How can a small helical protein hold a patch that is greasy in the middle and charged around it? That is the problem posed by the signal transduction histidine kinase internal region domain-containing protein from Cesiribacter andamanensis, whose sequence here may be only one domain of the whole. On the target, F22, A25, Y26, F28 and L29 offer oily and aromatic surface. Around them stand acids (E19, E21, E24, E63) and bases (R18, R33, K67). A binder has to bury the first group without leaving the second unanswered.

The target's sequence: MYRYLLQSNDKVLIPLWRELEFIEAYMFLLKTRFEGGLFLETAIDQGLQEHVLPPLTLQLLVENAVKHNMISESMPLTIRIYTSSQDQLVVSNNLQKRKNTVPSSKMGLVNIAAKYQLLQQADIQISESSTHFQVHVPLIPHKQHERIDR

The binder is a minibinder of 91 residues that meets this patch mainly with its first and third helices. On helix 1, F25 and F29 lie against A25 and F28 of the target. On helix 3, I77 and M81 cover Y26 and L29, while D70 pairs with R33.

The starting binder's sequence: QDKKKRKKFLFFKLFRRFNKLVRPFFKKFFKPPPGGNKGTFLKLFLKVSDSIVSPFFKDPFDDDDDDDDDDDFLDLISAFMRVYYEFFYPK

Modelled complex:
Amino acid sequence: MYRYLLQSNDKVLIPLWRELEFIEAYMFLLKTRFEGGLFLETAIDQGLQEHVLPPLTLQLLVENAVKHNMISESMPLTIRIYTSSQDQLVVSNNLQKRKNTVPSSKMGLVNIAAKYQLLQQADIQISESSTHFQVHVPLIPHKQHERIDR
Amino acid sequence: QDKKKRKKFLFFKLFRRFNKLVRPFFKKFFKPPPGGNKGTFLKLFLKVSDSIVSPFFKDPFDDDDDDDDDDDFLDLISAFMRVYYEFFYPK
Repeated sequence: MYRYLLQSNDKVLIPLWRELEFIEAYMFLLKTRFEGGLFLETAIDQGLQEHVLPPLTLQLLVENAVKHNMISESMPLTIRIYTSSQDQLVVSNNLQKRKNTVPSSKMGLVNIAAKYQLLQQADIQISESSTHFQVHVPLIPHKQHERIDR
Repeated sequence: QDKKKRKKFLFFKLFRRFNKLVRPFFKKFFKPPPGGNKGTFLKLFLKVSDSIVSPFFKDPFDDDDDDDDDDDFLDLISAFMRVYYEFFYPK
């Protein structure tokens, strides 16, 4: 399933504000299953909304958070999407790990990382503490990167 | 035998619940296309229905994992959002 959704258009980039619109819509549907247990918080620097990234990146990151963690009203999952001072997008969730009988969904993270390597950009960075899982995704300047840096 | 027919009925019941959610989804996140939204919804449901029904015909035995229902729902949502992206968020 994931591979079919991700195989198209390795070259296409979209603005962050479009990915955020898409994620709001995705969360609306996810909450029909996980209402009362699933939360999204966003904190996006206005100056980074036009920066670009591969399409469906946020869907894959949110899906990864939902698939690997228990979600209930007594054990809520909160996903935070925010920008850092170094023009990076951070997707963070609290850890409520499931026992791993689920097929690995690390293929989504591998696909995102491969797209960034093809773009010759900085790699994504994955970190995990005792309480949180985080993915740092570079945001690519759209206007300054394409035409006027020469 | 009866298990296979019962699983197919449960998939249609899930699909009916999903259909009820799709109308408020489009109302909130997208303007309906000109000429009404029935054709667009029908196209989406037919594509998503094929994705849901195919695993149901696969195998009725050896399916007692508790996580299967969550994975099936996530797969349904992922398929729907992919189709939504392709129709409503052009490149």

Everything here, structures and outcomes alike, is computed rather than measured: a model judges how well each complex holds together. Each variant is compared with the baseline, meaning the best design so far, and its edits are kept only if it ranks better.

### Y85R

Binder residue Y85, on helix 3, packs against I14, F22, P55 and L56 of the target. The edit replaces its aromatic ring with a long, positively charged side chain. Compare the Y85R variant with the baseline: which is predicted to bind the target more tightly?

The Y85R variant, so R85 is carried forward. In the model, R85 still packs on F22 and L56, gives up I14 and P55, and gains a salt bridge with E19 and a hydrogen bond to Q59. The likely reason is that arginine answers an acid that tyrosine leaves unpaired.

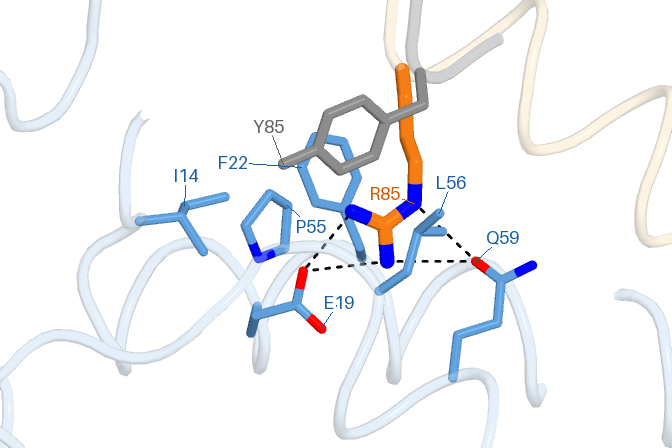
Close-up of Y85R, with the old side chain in gray, the new one in orange and the target's I14, E19, F22, P55, L56 and Q59 in blue. Dashes in these pictures mark polar contacts in a single prediction; the discussion ignores those that don't recur across predictions.

### N19K + D59K

N19 lies on helix 1 of the binder and D59 in a loop. Neither has a steady contact with the target. Both become lysine, which adds positive charge to the binder. With respect to the target, is the N19K + D59K variant predicted to bind more tightly than the baseline?

Yes, tighter binding is predicted, and both lysines are kept. Yet neither touches the target steadily, and the only listed change is a lost contact between the binder's D70 and the target's F34. The contacts don't explain the gain, and the two edits can't be told apart.

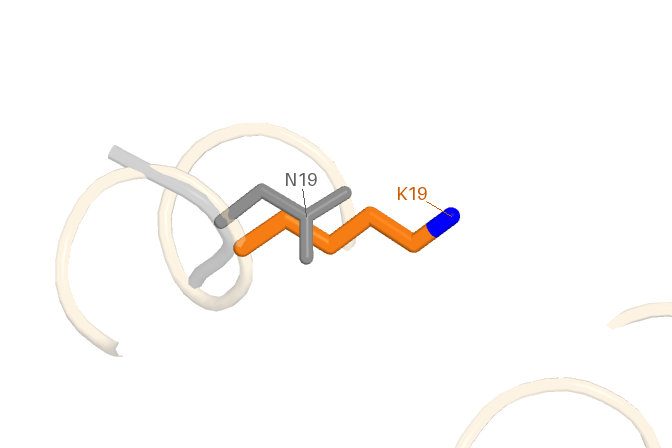
Close-up of N19K, where no target residue is close enough to be drawn.

### D69F + S78T

Both residues sit on helix 3 of the binder. D69 only grazes the target's R33, while S78 makes a hydrogen bond to E63. The edits put a large aromatic ring at 69 and add a methyl group at 78. What is the predicted effect of D69F + S78T on complex formation with the target?

Complex formation is predicted to be favoured, and both edits join the baseline. F69 now packs on R33, while T78 keeps only slight contact with E63. A plausible reason is the broader surface that phenylalanine offers to the arginine side chain, though the edits came together and neither can claim the gain.

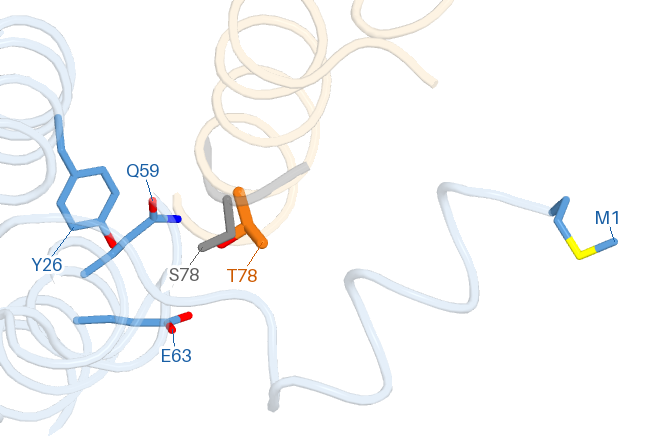
Close-up of S78T, with the target's M1, Y26, Q59 and E63.

### L74I + Y84F

On helix 3, the binder's L74 packs on V66 and K67 of the target, and Y84 packs on F22 and A25. One edit reshapes an oily side chain without changing its size; the other removes a hydroxyl from a ring. True or false: the L74I + Y84F variant is predicted to outperform the baseline in binding the target.

True, it is predicted to outperform it, and both edits are carried forward. I74 keeps V66 and K67 and adds F34, while F84 keeps F22 but loses A25. Nearby, the binder's D75 forms a salt bridge with K67, though it also sits close to the like-charged E63, and D70 loses its salt bridge with R98. The extra oily contact at F34 may help, but the share owed to each edit is unknown.

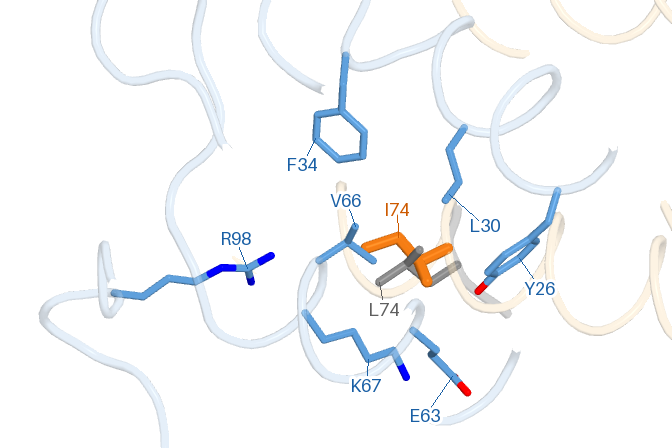
Close-up of L74I, with the target's Y26, L30, F34, E63, V66, K67 and R98.

### F18V + R85K

F18, on helix 1 of the binder, makes slight contact with L29 and T32. R85 holds E19 by a salt bridge, packs on F22 and L56, and hydrogen-bonds to Q59. The edits shrink the first side chain and swap the second for another positive one. Is the target predicted to be bound less tightly after F18V + R85K?

Yes, less tightly, so the baseline keeps F18 and R85. K85 retains F22, L56 and Q59 but loses the salt bridge with E19, and V18 barely reaches T32. The missing ion pair is a reasonable suspect, though the smaller residue at 18 may contribute.

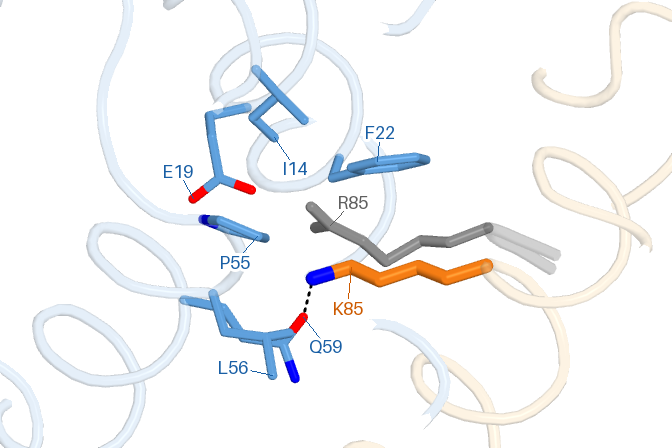
Close-up of R85K, with the target's I14, E19, F22, P55, L56 and Q59.

### R17K + T78S

The binder's R17, on helix 1, packs on T32, hydrogen-bonds to that residue's backbone and pairs with E35. T78, on helix 3, hydrogen-bonds to Y26 and packs on E63. Both edits are conservative: positive for positive, hydroxyl for hydroxyl. Which is predicted to bind the target more tightly, the R17K + T78S variant or the baseline?

Neither; the two look about equivalent in the prediction, and the baseline stays as it is. K17 reproduces all of R17's contacts. S78 hydrogen-bonds to Y26 and E63, and its own backbone makes another hydrogen bond to Q59. The likely reason for the tie is that the key chemistry, a positive charge and a hydroxyl, survives.

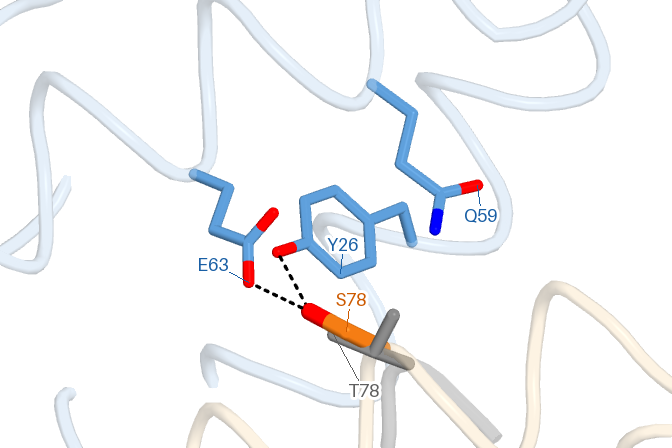
Close-up of T78S, with the target's Y26, Q59 and E63.

### D70A + M81W

On helix 3, D70 forms a salt bridge with the target's R33 and packs on F34. M81 packs on F22, A25, Y26 and L29. The first edit removes a charge, and the second puts a bulky indole in the middle of the greasy patch. Does the D70A + M81W variant bind the target more tightly than the baseline, according to the prediction?

No; predicted binding is far weaker, and neither edit is kept. A70 still touches F34 but has no salt bridge with R33. W81 keeps all four of methionine's contacts and adds a hydrogen bond to the backbone of F22, while the binder's F84 loses its hold on F22. Losing the charge pair probably costs something, but the bulk of tryptophan may too, and this variant can't separate them.

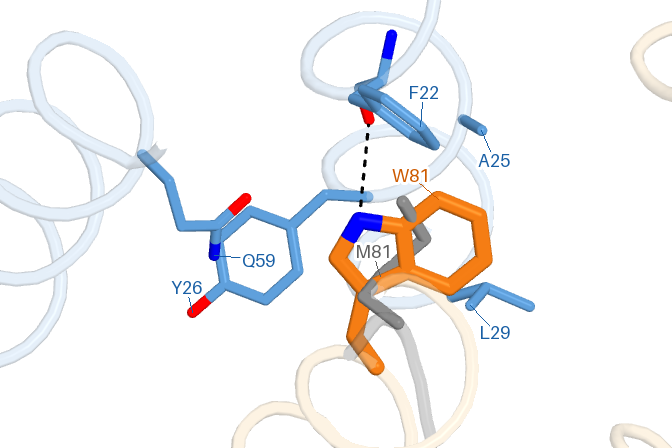
Close-up of M81W, with the target's F22, A25, Y26, L29 and Q59.

### M81F + Y89D

M81 packs on the same four target residues: F22, A25, Y26 and L29. Y89, in the loop after helix 3, packs on F22 and D149. The edits place a ring at 81 and an acid at 89. What does the prediction say M81F + Y89D does to complex formation?

Complex formation is predicted to be disfavoured, so M81 and Y89 stay. F81 keeps its four contacts and adds Q59. D89 still touches F22 but no longer D149, and F84 again loses F22. An acid is a poor match for both oily F22 and acidic D149, which may explain part of the loss; the ring at 81 is not cleared.

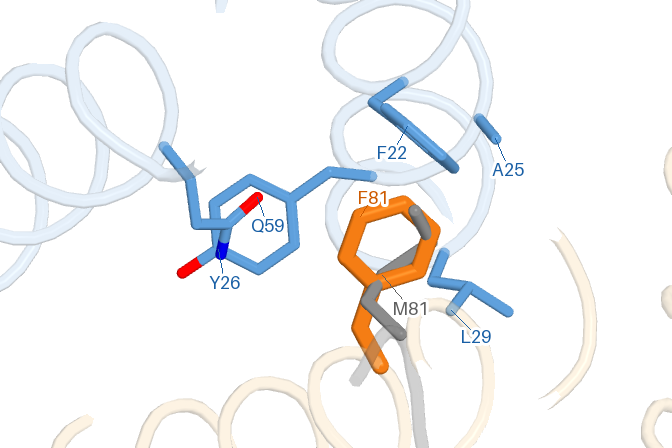
Close-up of M81F, with the target's F22, A25, Y26, L29 and Q59.

### D71P + F88Y

D71, on helix 3 of the binder, forms a salt bridge with the target's R98. Further along, F88 packs on R18 and F22. The edits bring in a proline at 71 and a hydroxyl on the ring at 88. True or false: the D71P + F88Y variant is predicted to outperform the baseline.

False, it is predicted to underperform, and the baseline is unchanged. P71 has no steady contact with the target, while Y88 keeps both R18 and F22. The lost salt bridge with R98 is the clearest visible cost, though the edits were tried only as a pair.

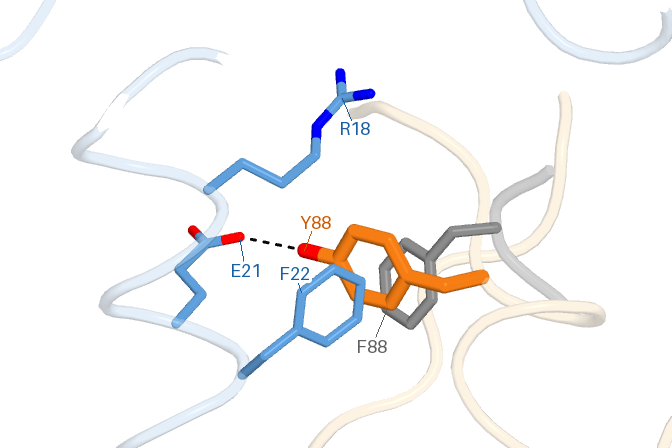
Close-up of F88Y, with the target's R18, E21 and F22.

### R17K + F29H

R17 returns, with its hold on T32 and its salt bridge with E35. Its companion is F29, also on helix 1, which packs on the target's E24, A25 and F28. That ring becomes a smaller, more polar one. Is the target predicted to be bound less tightly after R17K + F29H?

Yes, far less tightly, and both original residues stay. K17 keeps T32 but loses E35, and H29 has no steady contact at all. The binder's F26 and F30 pick up contacts with A25, but L21 loses T32 and F25 loses L29. Since R17K cost little alongside T78S, the loss of the oily ring at 29 is the likelier cause, though this pair does not prove it.

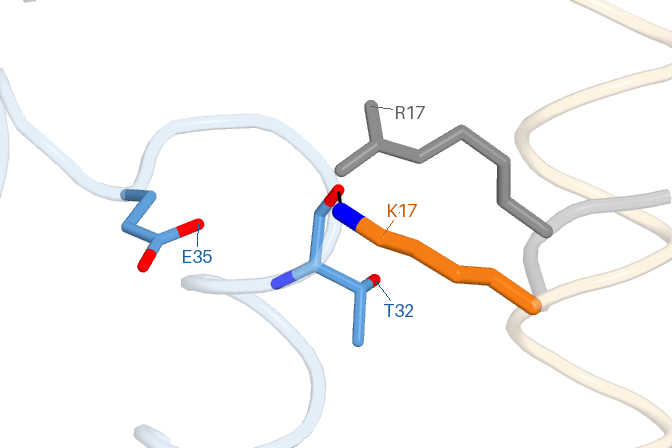
Close-up of R17K, with the target's T32 and E35.

### F29E + R82Y

F29 packs on E24, A25 and F28 as before. R82, on helix 3 of the binder, packs on L56. The edits bring an acid to 29 and a neutral aromatic to 82. Set the F29E + R82Y variant beside the baseline: which is predicted to bind the target more tightly?

The baseline does, by a wide margin, so neither edit is kept. The binder shifts on the target, E29 has no steady contact, and Y82 packs on Y4 instead of L56. L14 and R17 on helix 1 also lose contacts at T32. An acid at 29 suits neither the oily surface nor nearby E24, a likely part of the trouble, but the share due to R82Y is unknown.

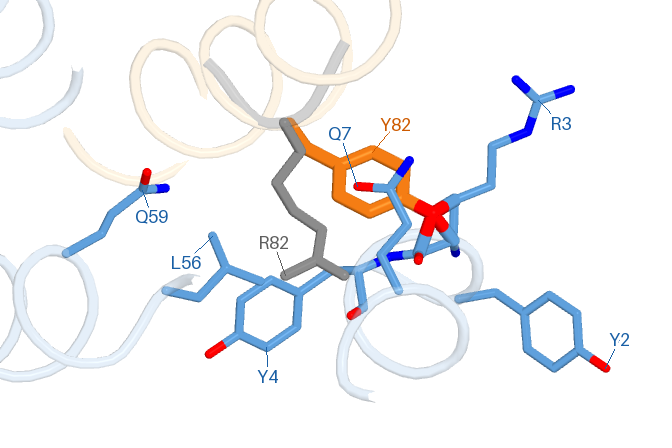
Close-up of R82Y, with the target's Y2, R3, Y4, Q7, L56 and Q59.

### D67K + I77H

D67, near the start of helix 3, only brushes the target's R98. I77 packs on Y26, L29 and L30. The edits reverse a charge at 67 and put a polar ring at 77. Does the D67K + I77H variant bind more tightly than the baseline in the prediction?

No; weaker binding is predicted, and the baseline stands. K67 merely brushes V102, and H77 keeps only L29. Histidine is more polar than isoleucine and so a poorer partner for an oily surface, which may account for the result, with D67K as an untested share.

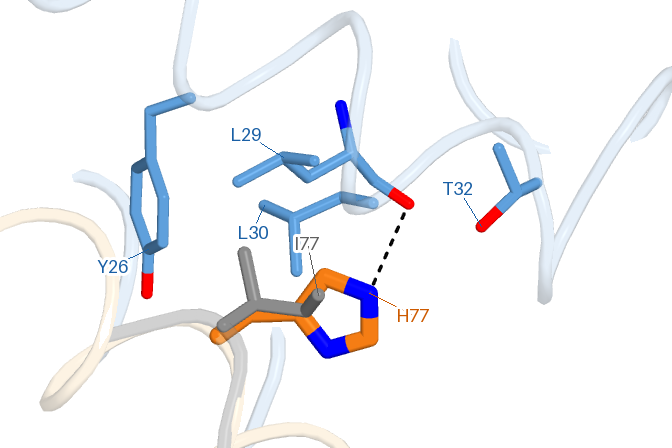
Close-up of I77H, with the target's Y26, L29, L30 and T32.

### I77V + Y89F

I77 again packs on Y26, L29 and L30, and Y89 on F22 and D149. This time 77 loses only a little bulk and stays oily, while 89 loses its hydroxyl and keeps its ring. What is the predicted effect of I77V + Y89F on complex formation?

It is predicted to leave complex formation essentially unaffected, so the baseline does not change. V77 holds all three of isoleucine's contacts. F89 keeps F22, gives up D149 and gains I14 and R18. The likely reason is that both replacements preserve the oily or aromatic character of the originals.

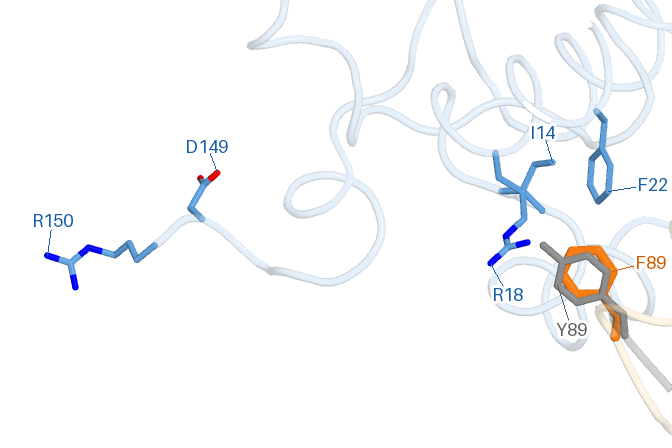
Close-up of Y89F, with the target's I14, R18, F22, D149 and R150.

### F29K

F29 is now edited alone. It packs on E24, A25 and F28 of the target, and lysine would set a positive charge near the acid E24. True or false: the F29K variant is predicted to outperform the baseline.

False, it is predicted to do far worse, and F29 stays. K29 does form a salt bridge with E24, but contact with A25 and F28 is gone, and the binder's L14, L21 and F25 each lose a contact as well. The new ion pair apparently does not repay the lost oily packing, and here no second edit shares the blame.

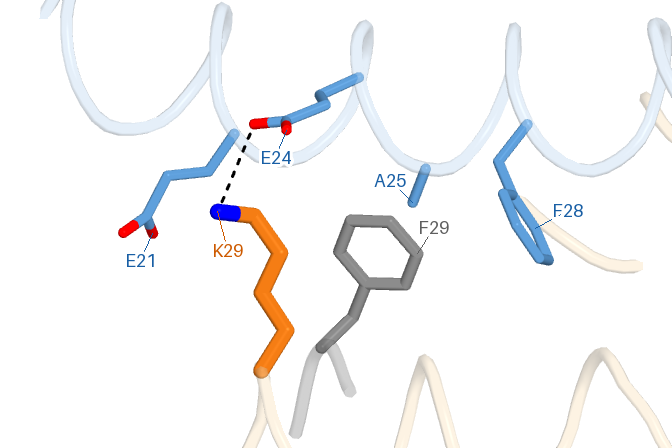
Close-up of F29K, with the target's E21, E24, A25 and F28.

### F26S

F26 is on helix 1 of the binder, beside F25, and has no steady contact with the target. The edit swaps its large oily ring for a small polar side chain. Is the target predicted to be bound less tightly after F26S?

Yes, far less tightly, so F26 stays. S26 doesn't touch the target either, but L14 and R17 lose their packing on T32, and R82 loses L56. F26 may help to hold the binder's own helices together, an inference that the target contacts alone can't confirm.

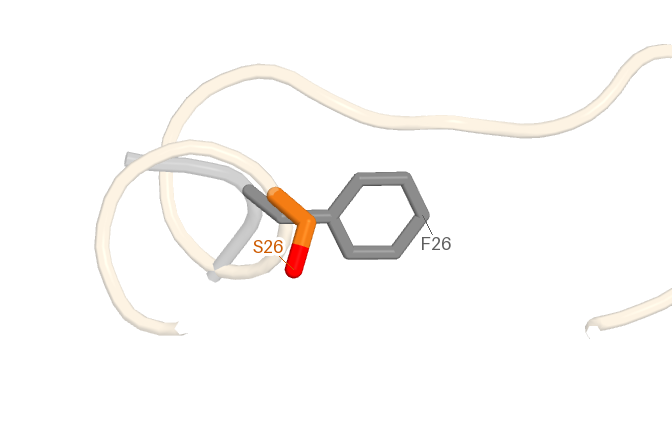
Close-up of F26S, where no target residue is close enough to be drawn.

### What does this target want from a binder?

The best design overall is the baseline that stands after L74I + Y84F. It carries Y85R, N19K, D59K, D69F, S78T, L74I and Y84F, and is predicted to bind far better than the start.

The final binder's sequence: QDKKKRKKFLFFKLFRRFKKLVRPFFKKFFKPPPGGNKGTFLKLFLKVSDSIVSPFFKKPFDDDDDDDFDDDFIDLITAFMRVFREFFYPK

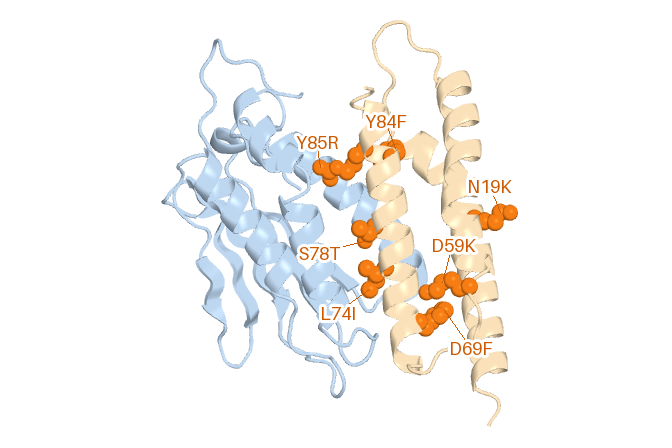
The whole final complex, with the target in pale blue, the binder in pale orange and the side chains that differ from the start as orange spheres.

Where should a designer spend the greasy residues? The predictions favor a large oily ring at binder position 29, against A25 and F28: lysine alone is far worse, and histidine and glutamate fare as badly in pairs. Position 77 wants an oily side chain for Y26, L29 and L30; valine seems tolerated, while histidine comes with a loss. At 81, methionine remains the safest choice, since both variants with a larger ring there rank lower, each with a second edit clouding the reason.

Where do charges pay? Arginine at 85 is the clearest case, improving on tyrosine by itself while facing E19 and Q59. Lysine there appears weaker, though it was tried only with F18V. Position 17 seems content with either positive residue, provided its neighbors are left intact. Keeping acids at 70 and 71, opposite R33 and R98, is prudent, but neither was tested alone.

What should be avoided? The predictions count against polar or charged replacements at 29, even one that gains a salt bridge, and against an acid at 89, where an aromatic looks safer. They also warn against treating a residue as spare because it misses the target: F26 touches nothing there steadily, yet losing it is costly.